# An antibody Fv against a cupin domain-containing protein

## The starting interface

The starting design was an antibody Fv whose CDR-H3 lay along a loop of its target, a cupin domain-containing protein from Phycisphaerae, flanked by CDR-H1 and the light chain. All structures were modelled, and every statement about binding is a prediction drawn from them, not a measurement.

Target: MGTPLLDGTRPELVELLATCPIVAGATVSRALLNTPDGRVIVFAMDAGQEMSEHRAPFMASVQVLDGRLSFGVDGKDREMRANDWLIMPPNAPHRLLAIEPTRFVLTLFKRGS

Starting design: VH: QVQLQESGPGLVKPSETLSLTCTVSGFSIRHSLWSWIRQPPGKGLEWIGYIQYGKSPNFHSPLKSRVTISVDTSKNQFSLKLSSVTAADTAVYYCAKIVGILTFGSGTAYVFDYWGQGTLVTVSS VL: DIQMTQSPSSLSASVGDRVTITCRASENINGKLAWYQQKQGKAPKLLLYAADFLEDGVPSRFSGSGSGTDYTLTISSLQPEDFATYFCQHHENNIFTFGQGTKLEIK

A model of the two together, with the target as the first chain:
Amino acid sequence: MGTPLLDGTRPELVELLATCPIVAGATVSRALLNTPDGRVIVFAMDAGQEMSEHRAPFMASVQVLDGRLSFGVDGKDREMRANDWLIMPPNAPHRLLAIEPTRFVLTLFKRGS
Amino acid sequence: QVQLQESGPGLVKPSETLSLTCTVSGFSIRHSLWSWIRQPPGKGLEWIGYIQYGKSPNFHSPLKSRVTISVDTSKNQFSLKLSSVTAADTAVYYCAKIVGILTFGSGTAYVFDYWGQGTLVTVSS
Amino acid sequence: DIQMTQSPSSLSASVGDRVTITCRASENINGKLAWYQQKQGKAPKLLLYAADFLEDGVPSRFSGSGSGTDYTLTISSLQPEDFATYFCQHHENNIFTFGQGTKLEIK
Repeated sequence: MGTPLLDGTRPELVELLATCPIVAGATVSRALLNTPDGRVIVFAMDAGQEMSEHRAPFMASVQVLDGRLSFGVDGKDREMRANDWLIMPPNAPHRLLAIEPTRFVLTLFKRGS
Repeated sequence: QVQLQESGPGLVKPSETLSLTCTVSGFSIRHSLWSWIRQPPGKGLEWIGYIQYGKSPNFHSPLKSRVTISVDTSKNQFSLKLSSVTAADTAVYYCAKIVGILTFGSGTAYVFDYWGQGTLVTVSS
Repeated sequence: DIQMTQSPSSLSASVGDRVTITCRASENINGKLAWYQQKQGKAPKLLLYAADFLEDGVPSRFSGSGSGTDYTLTISSLQPEDFATYFCQHHENNIFTFGQGTKLEIK
């Protein structure tokens, strides 16, 4: 995971699908933004790739850009496709399986203090 | 409710193989990382290794040559084998579930969120 | 490999005392530190993760702090049920490492 593509100090336009191409047999990611206000990551998962159970102490969203993703949360698996957007409260355990080659955006929202 | 339970012989002779099984209920073994950890009596915790279904396991380096960890999805179990045991391998053995924690820091923090009760294995002639 | 060193190795305290236990990493671990409580004869239980986040069900008298190499676990007002051994833990590069433990005895 390298330096985030964006620093958030000026307006910038990004073509999301171009930032993180599918790599055969792999799960890869590209950090777009990591500031005190939030974190944004693009993931690319080839078909059959799985992410074991994870959780975050922050509210988080997943937006599927393309492909077909099985998203497990609250003990239920949901299929997500392009334009599906899912919000999770803090500490919701989740797991993922790419049914097809899939790219999605994970956003973590910083809590107000 | 996720529950883990260790099973296996409590007494193993020196030079033989220690063999334990962890039965997982309330959670599919395919969906997490699974670890063995041990604790010699009166001493601290020592991580042994972990496995994810379908992936190569990772081991504590000093034990790597003697350790095998495997998954049996049909029984929702994972197991530990530790070969060529000595008295130094006497310990309480725990199985545990690993969960990834996503933060604003660098990378993912991995922690053990569920543990079995532990089982004492004594290595004695 | 990263080493985790706890201090003190043991301490005695009275109910109501403020207790602080430290964990030092051999290099910067970027807040990727967890704390576990182990009562006599029981399995460890996750208390805190990512340095300062409480696991669900953990009383608010427990708190964590620190950054870089130095981390602390604090119990603001010790209760009889807090008698236990406490471990810190880190994970990096597919390797898990525990501190050696701190035994807390109630006077």

Residues are numbered sequentially along each chain. VH Gly100 and Leu102 formed backbone hydrogen bonds with the target loop spanning Ser52 to Phe58. Salt bridges joined VH Lys97 to target Glu53 and VL Glu55 to target Arg55. VH Phe104 rested among target Gly38, Arg39, Phe58, Leu108 and Lys110, while VL Tyr49 and Phe53 covered target Pro57. Each mutant was built on and compared with the template, meaning the best design at that point.

## CDR-H3 along the target loop

VH K97D/G107S/Y110K seemed to diminish predicted affinity greatly. VH Gly107 and Tyr110 had only grazed the target, whereas VH Lys97 had paired with target Glu53. An aspartate there would be expected to repel the glutamate, but the mutant could not be placed reliably, so this remained an inference. The starting design stayed the template.

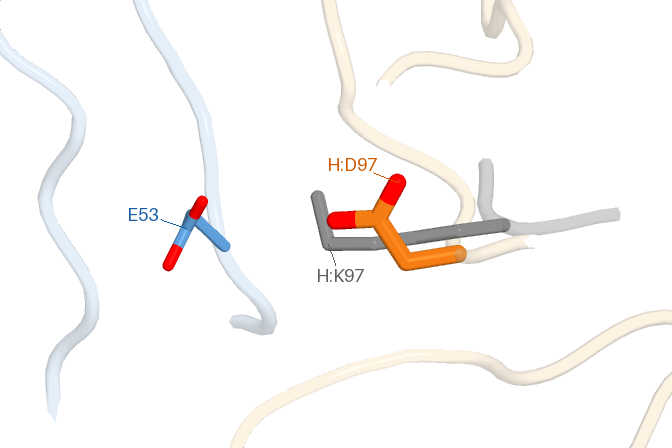
VH K97D beside target Glu53, with the old side chain in gray, the new one in orange and the target in blue. Here and below, any dashes link polar atoms that lie close in one sampled model; only those that persist from model to model count as bonds in the text.

VH L102W was predicted to strengthen binding to the target. Leucine had touched target His54 and Ala56. Tryptophan kept these contacts and the backbone bond to target Arg55, reached target Phe43, Met51, Leu106 and Leu108, and hydrogen-bonded to target His94. The indole probably filled a largely hydrophobic pocket that leucine had left partly empty. This mutant became the template.

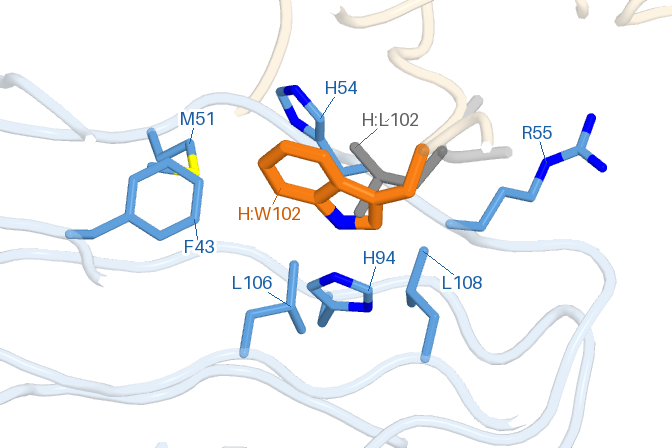
VH L102W among target Phe43, Met51, His54, Arg55, His94, Leu106 and Leu108.

## The flanking loops and the CDR-H3 tip

The computed outcome of VH H31R/G105E/Y110S for engagement of the target was a large loss. VH Arg31 gained a salt bridge to target Asp77, but approached the like charge of target Arg95 and lacked histidine's hydrogen bonds to that residue and the target Glu53 backbone. VH Glu105 paired with target Lys110, while VH Ser110 gave up tyrosine's packing against target His54. The bond from VH Trp102 to target His94 also disappeared. The new salt bridges apparently did not repay these losses.

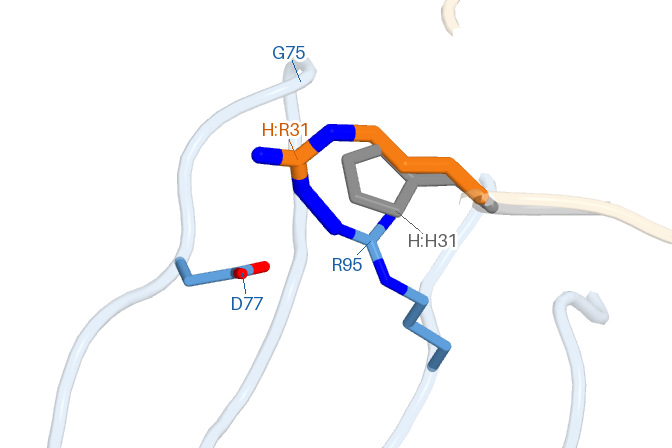
VH H31R near target Gly75, Asp77 and Arg95, with the old binder laid onto the new pose.

Carrying VH F104H/G105Q and VL Y49M/F53V, the Fv was predicted to be a weaker binder than the template. VH His104 retained packing only against target Phe58, though it gained a backbone hydrogen bond with target Lys110, and VH Gln105 stayed peripheral. VL Met49 shifted from target Pro57 to Arg55 and lost the bond to target Asn91, and VL Val53 no longer reached target Phe58. Sparser packing by both chains was a plausible cause.

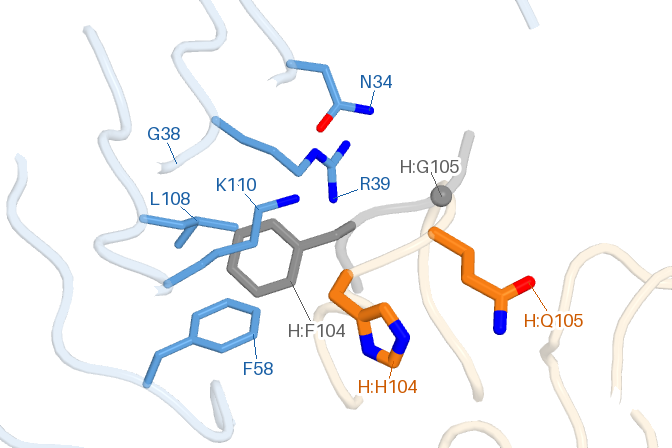
VH F104H/G105Q with target Asn34, Gly38, Arg39, Phe58, Leu108 and Lys110.

VH R30H/G100S/Y110K/D113A appeared to reduce modelled affinity sharply. No dependable pose emerged. VH Gly100 had lain backbone to backbone with target Glu53 and Arg55, where even a small side chain might intrude, and VH Tyr110 had leaned on target His54. Removing the charge of VH Asp113 from beside target Glu53 did not rescue the combination.

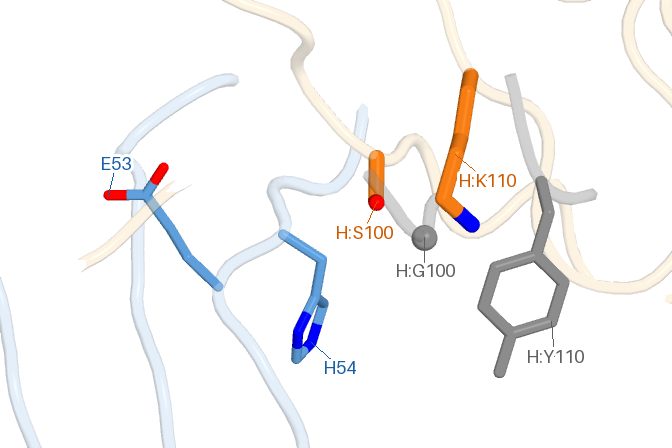
VH G100S/Y110K beside target Glu53 and His54.

VH V99L/W102Y/G105N was predicted to weaken binding substantially. VH Leu99 and Asn105 kept their predecessors' contacts. VH Tyr102 still occupied the pocket, but lost target Phe43 and Leu108 and touched target His94 without a hydrogen bond. VH Ile101 also parted from target Arg55. A poorer fit in the pocket was the likeliest explanation, although that mutation was not tested alone.

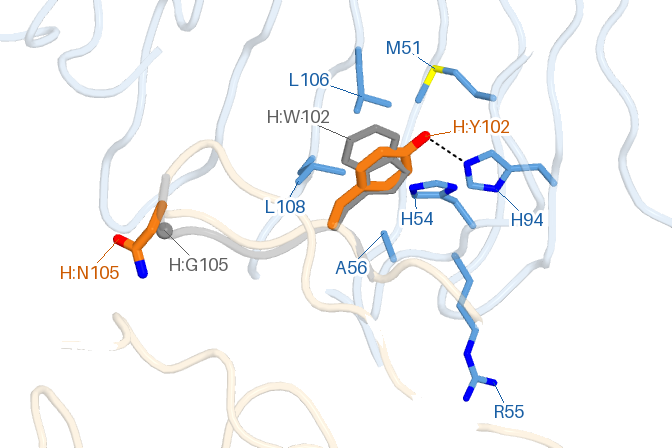
VH W102Y/G105N with target Met51, His54, His94, Leu106 and Leu108.

For VH K97L/G100A/I101T/F104L, the predicted result was a large loss of engagement. The modelled complex was too uncertain to interpret. The mutations removed the charge paired with target Glu53, added a methyl group at the backbone pairing, and shrank side chains that had met target Arg55 and the patch around target Phe58. Any of these could have contributed.

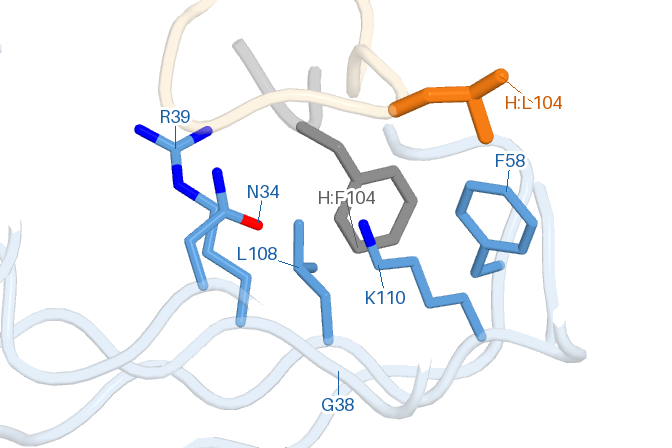
VH F104L near target Arg39, Phe58, Leu108 and Lys110, with the mutant laid onto the earlier design's pose.

With VH R30F/F104Y/G105T, the Fv was expected to bind far more weakly than the template. VH Phe30 found no stable partner, and VH Thr105 gained a backbone hydrogen bond with target Arg39. VH Tyr104 merely brushed that arginine, losing phenylalanine's packing and its backbone bond with target Asn34. The added hydroxyl may have been hard to accommodate. The template still carried only VH L102W.

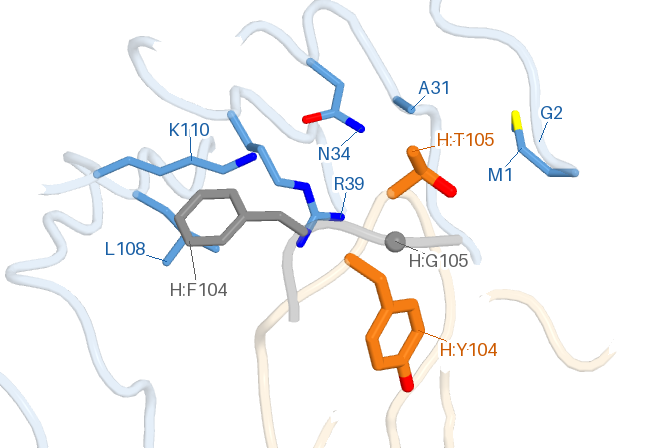
VH F104Y/G105T near target Asn34, Arg39, Leu108 and Lys110.

## CDR-H1 and the surface around target Arg95

VH H31Y/N58Y/S106P seemed to enhance predicted affinity. VH Tyr31 kept the backbone bond to target Glu53 and lay against target Arg95, though without histidine's hydrogen bond to it. VH Tyr58 made no lasting contact, and VH Pro106 exchanged serine's contact with target Met1 for a glancing one with target Arg39. These contacts did not explain the gain, although proline may have stiffened CDR-H3. All three mutations entered the template.

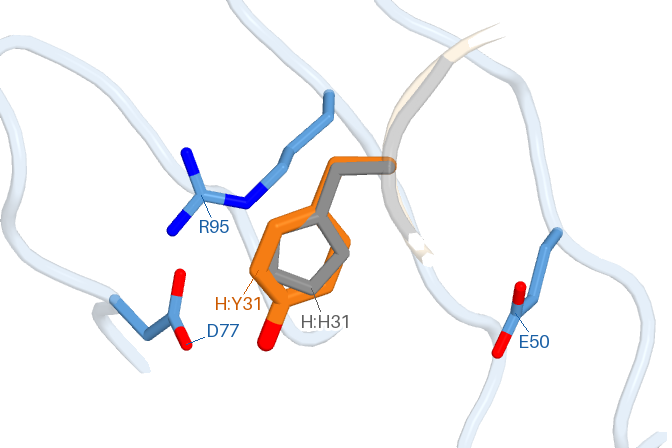
VH H31Y with target Glu50, Asp77 and Arg95.

VH R30D/Y31R/P106G weakened binding in the model. In the new template VH Arg30 formed a salt bridge with target Glu50, which aspartate could not maintain. VH Arg31 again paired with target Asp77 while sitting close to the positive charge of target Arg95. VH Gly106 had no stable contact, and VH Phe104 and Gly105 lost their hold on target Arg39. Poorer charge matching and a looser loop may both have mattered, and the mutant was set aside.

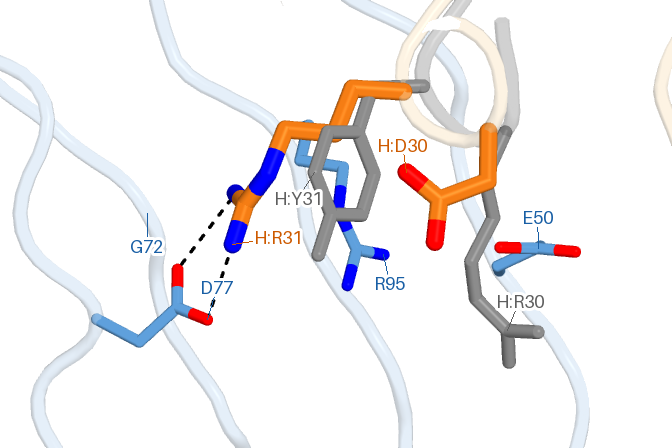
VH R30D/Y31R near target Glu50, Gly72, Asp77 and Arg95.

## The pocket, its rim and CDR-H2

The modelled outcome of VH L33N/W102H with VL F53I was a large loss of engagement. VH Asn33 and Gln52 gained hydrogen bonds to target Ser52, while VL Ile53 lost contact with target Phe58. VH His102 preserved the bond to target His94 but fell short of target Phe43 and Met51. This suggested that filling the pocket mattered beyond that bond, although the accompanying mutations confounded the comparison.

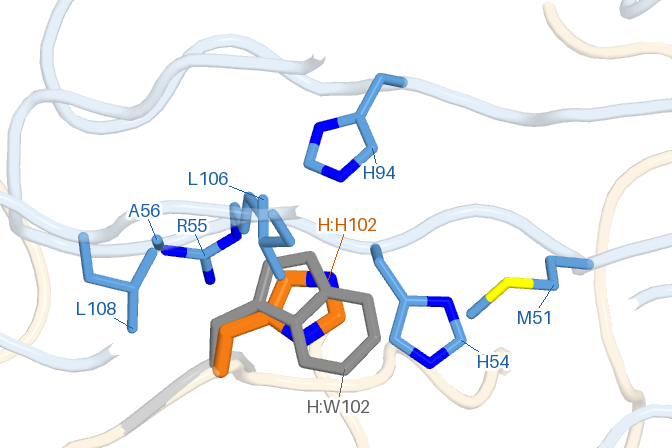
VH W102H among target Met51, His54, His94, Leu106 and Leu108.

Carrying VH I101A/F104Y/D113E, the Fv was predicted to be a much weaker binder than the template. It had no trustworthy pose, leaving only chemical inference. Alanine removed most of a side chain that had met target Arg55, tyrosine again added a hydroxyl at a closely packed site, and glutamate retained a negative charge at a position near target Glu53.

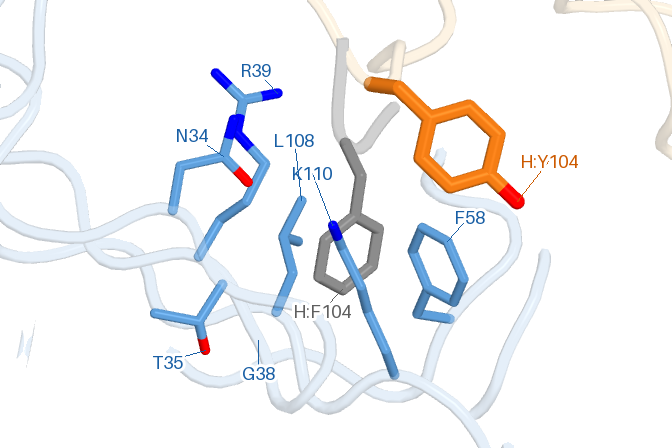
VH F104Y with target Asn34, Gly38, Arg39, Phe58, Leu108 and Lys110.

VH V99I seemed to leave predicted affinity about intact. Like valine, isoleucine lay against target Glu53, His54 and Arg55, so its extra carbon was apparently tolerated without finding a new partner. The template was unchanged.

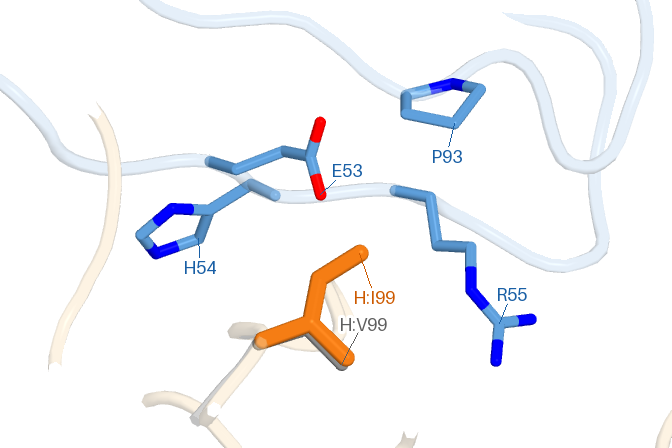
VH V99I beside target Glu53, His54, Arg55 and Pro93.

VH Q52Y/Y53H/V99I/F104M was predicted to strengthen binding to the target. Where glutamine had only skimmed target Glu50 and Ser52, VH Tyr52 packed against both and hydrogen-bonded to the glutamate. VH His53 also bonded to target Glu50, from a previously unengaged position. VH Ile99 kept valine's contacts, and the flexible, nonpolar VH Met104 reproduced those of phenylalanine. The CDR-H2 pair was thus the likeliest source of the gain, though no mutant isolated it. All four mutations were kept.

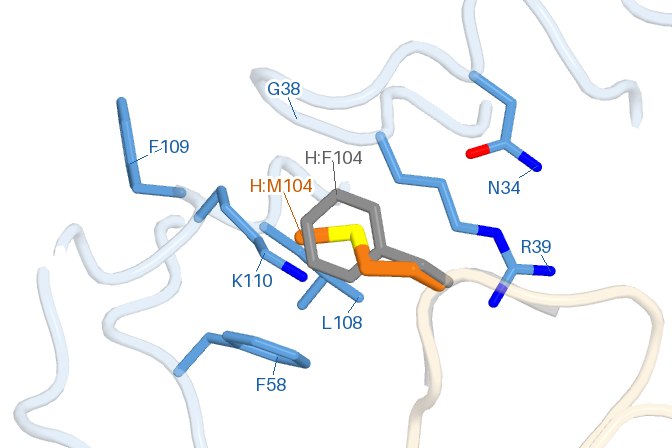
VH F104M among target Asn34, Gly38, Arg39, Phe58, Leu108 and Lys110.

## The complete interface

This last mutant was the best design overall. It carried VH H31Y/Q52Y/Y53H/N58Y/V99I/L102W/F104M/S106P with an unchanged VL, had a confidently modelled interface, and was predicted to bind far better than the starting design.

Final design: VH: QVQLQESGPGLVKPSETLSLTCTVSGFSIRYSLWSWIRQPPGKGLEWIGYIYHGKSPYFHSPLKSRVTISVDTSKNQFSLKLSSVTAADTAVYYCAKIIGIWTMGPGTAYVFDYWGQGTLVTVSS VL: DIQMTQSPSSLSASVGDRVTITCRASENINGKLAWYQQKQGKAPKLLLYAADFLEDGVPSRFSGSGSGTDYTLTISSLQPEDFATYFCQHHENNIFTFGQGTKLEIK

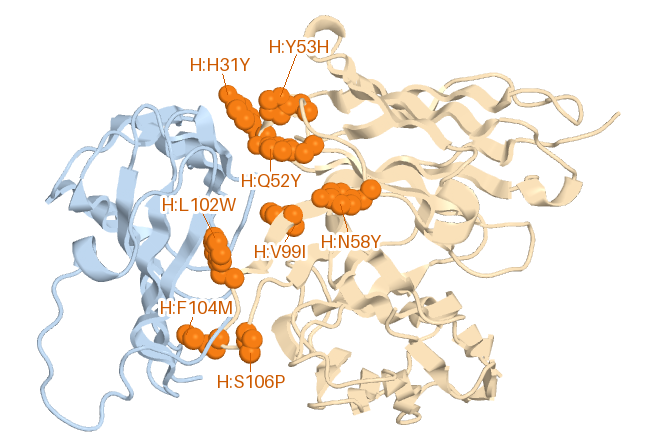
The final complex, with the target in pale blue, the binder in pale orange and the side chains that differ from the start as orange spheres.

The predictions most clearly favored tryptophan at VH 102, large enough to reach target Phe43 and Met51 while bonding to target His94. Around it, the better designs retained VH Gly100 for backbone pairing, VH Ile101 against target Arg55, VH Lys97 and VL Glu55 opposite the target loop's charges, and aromatic rings at VH 110, VL 49 and VL 53. Combined mutations also pointed to phenylalanine or methionine at VH 104, tyrosine at VH 31, proline at VH 106, and hydrogen-bond donors at VH 52 and 53 facing target Glu50. Either valine or isoleucine served at VH 99.

The predictions disfavored smaller rings at VH 102, arginine at VH 31, replacement of VH Lys97 or Gly100, and tyrosine, histidine or leucine at VH 104, though each was seen only alongside other mutations. Added salt bridges or hydrogen bonds did not compensate in mutants that gave up packing around CDR-H3.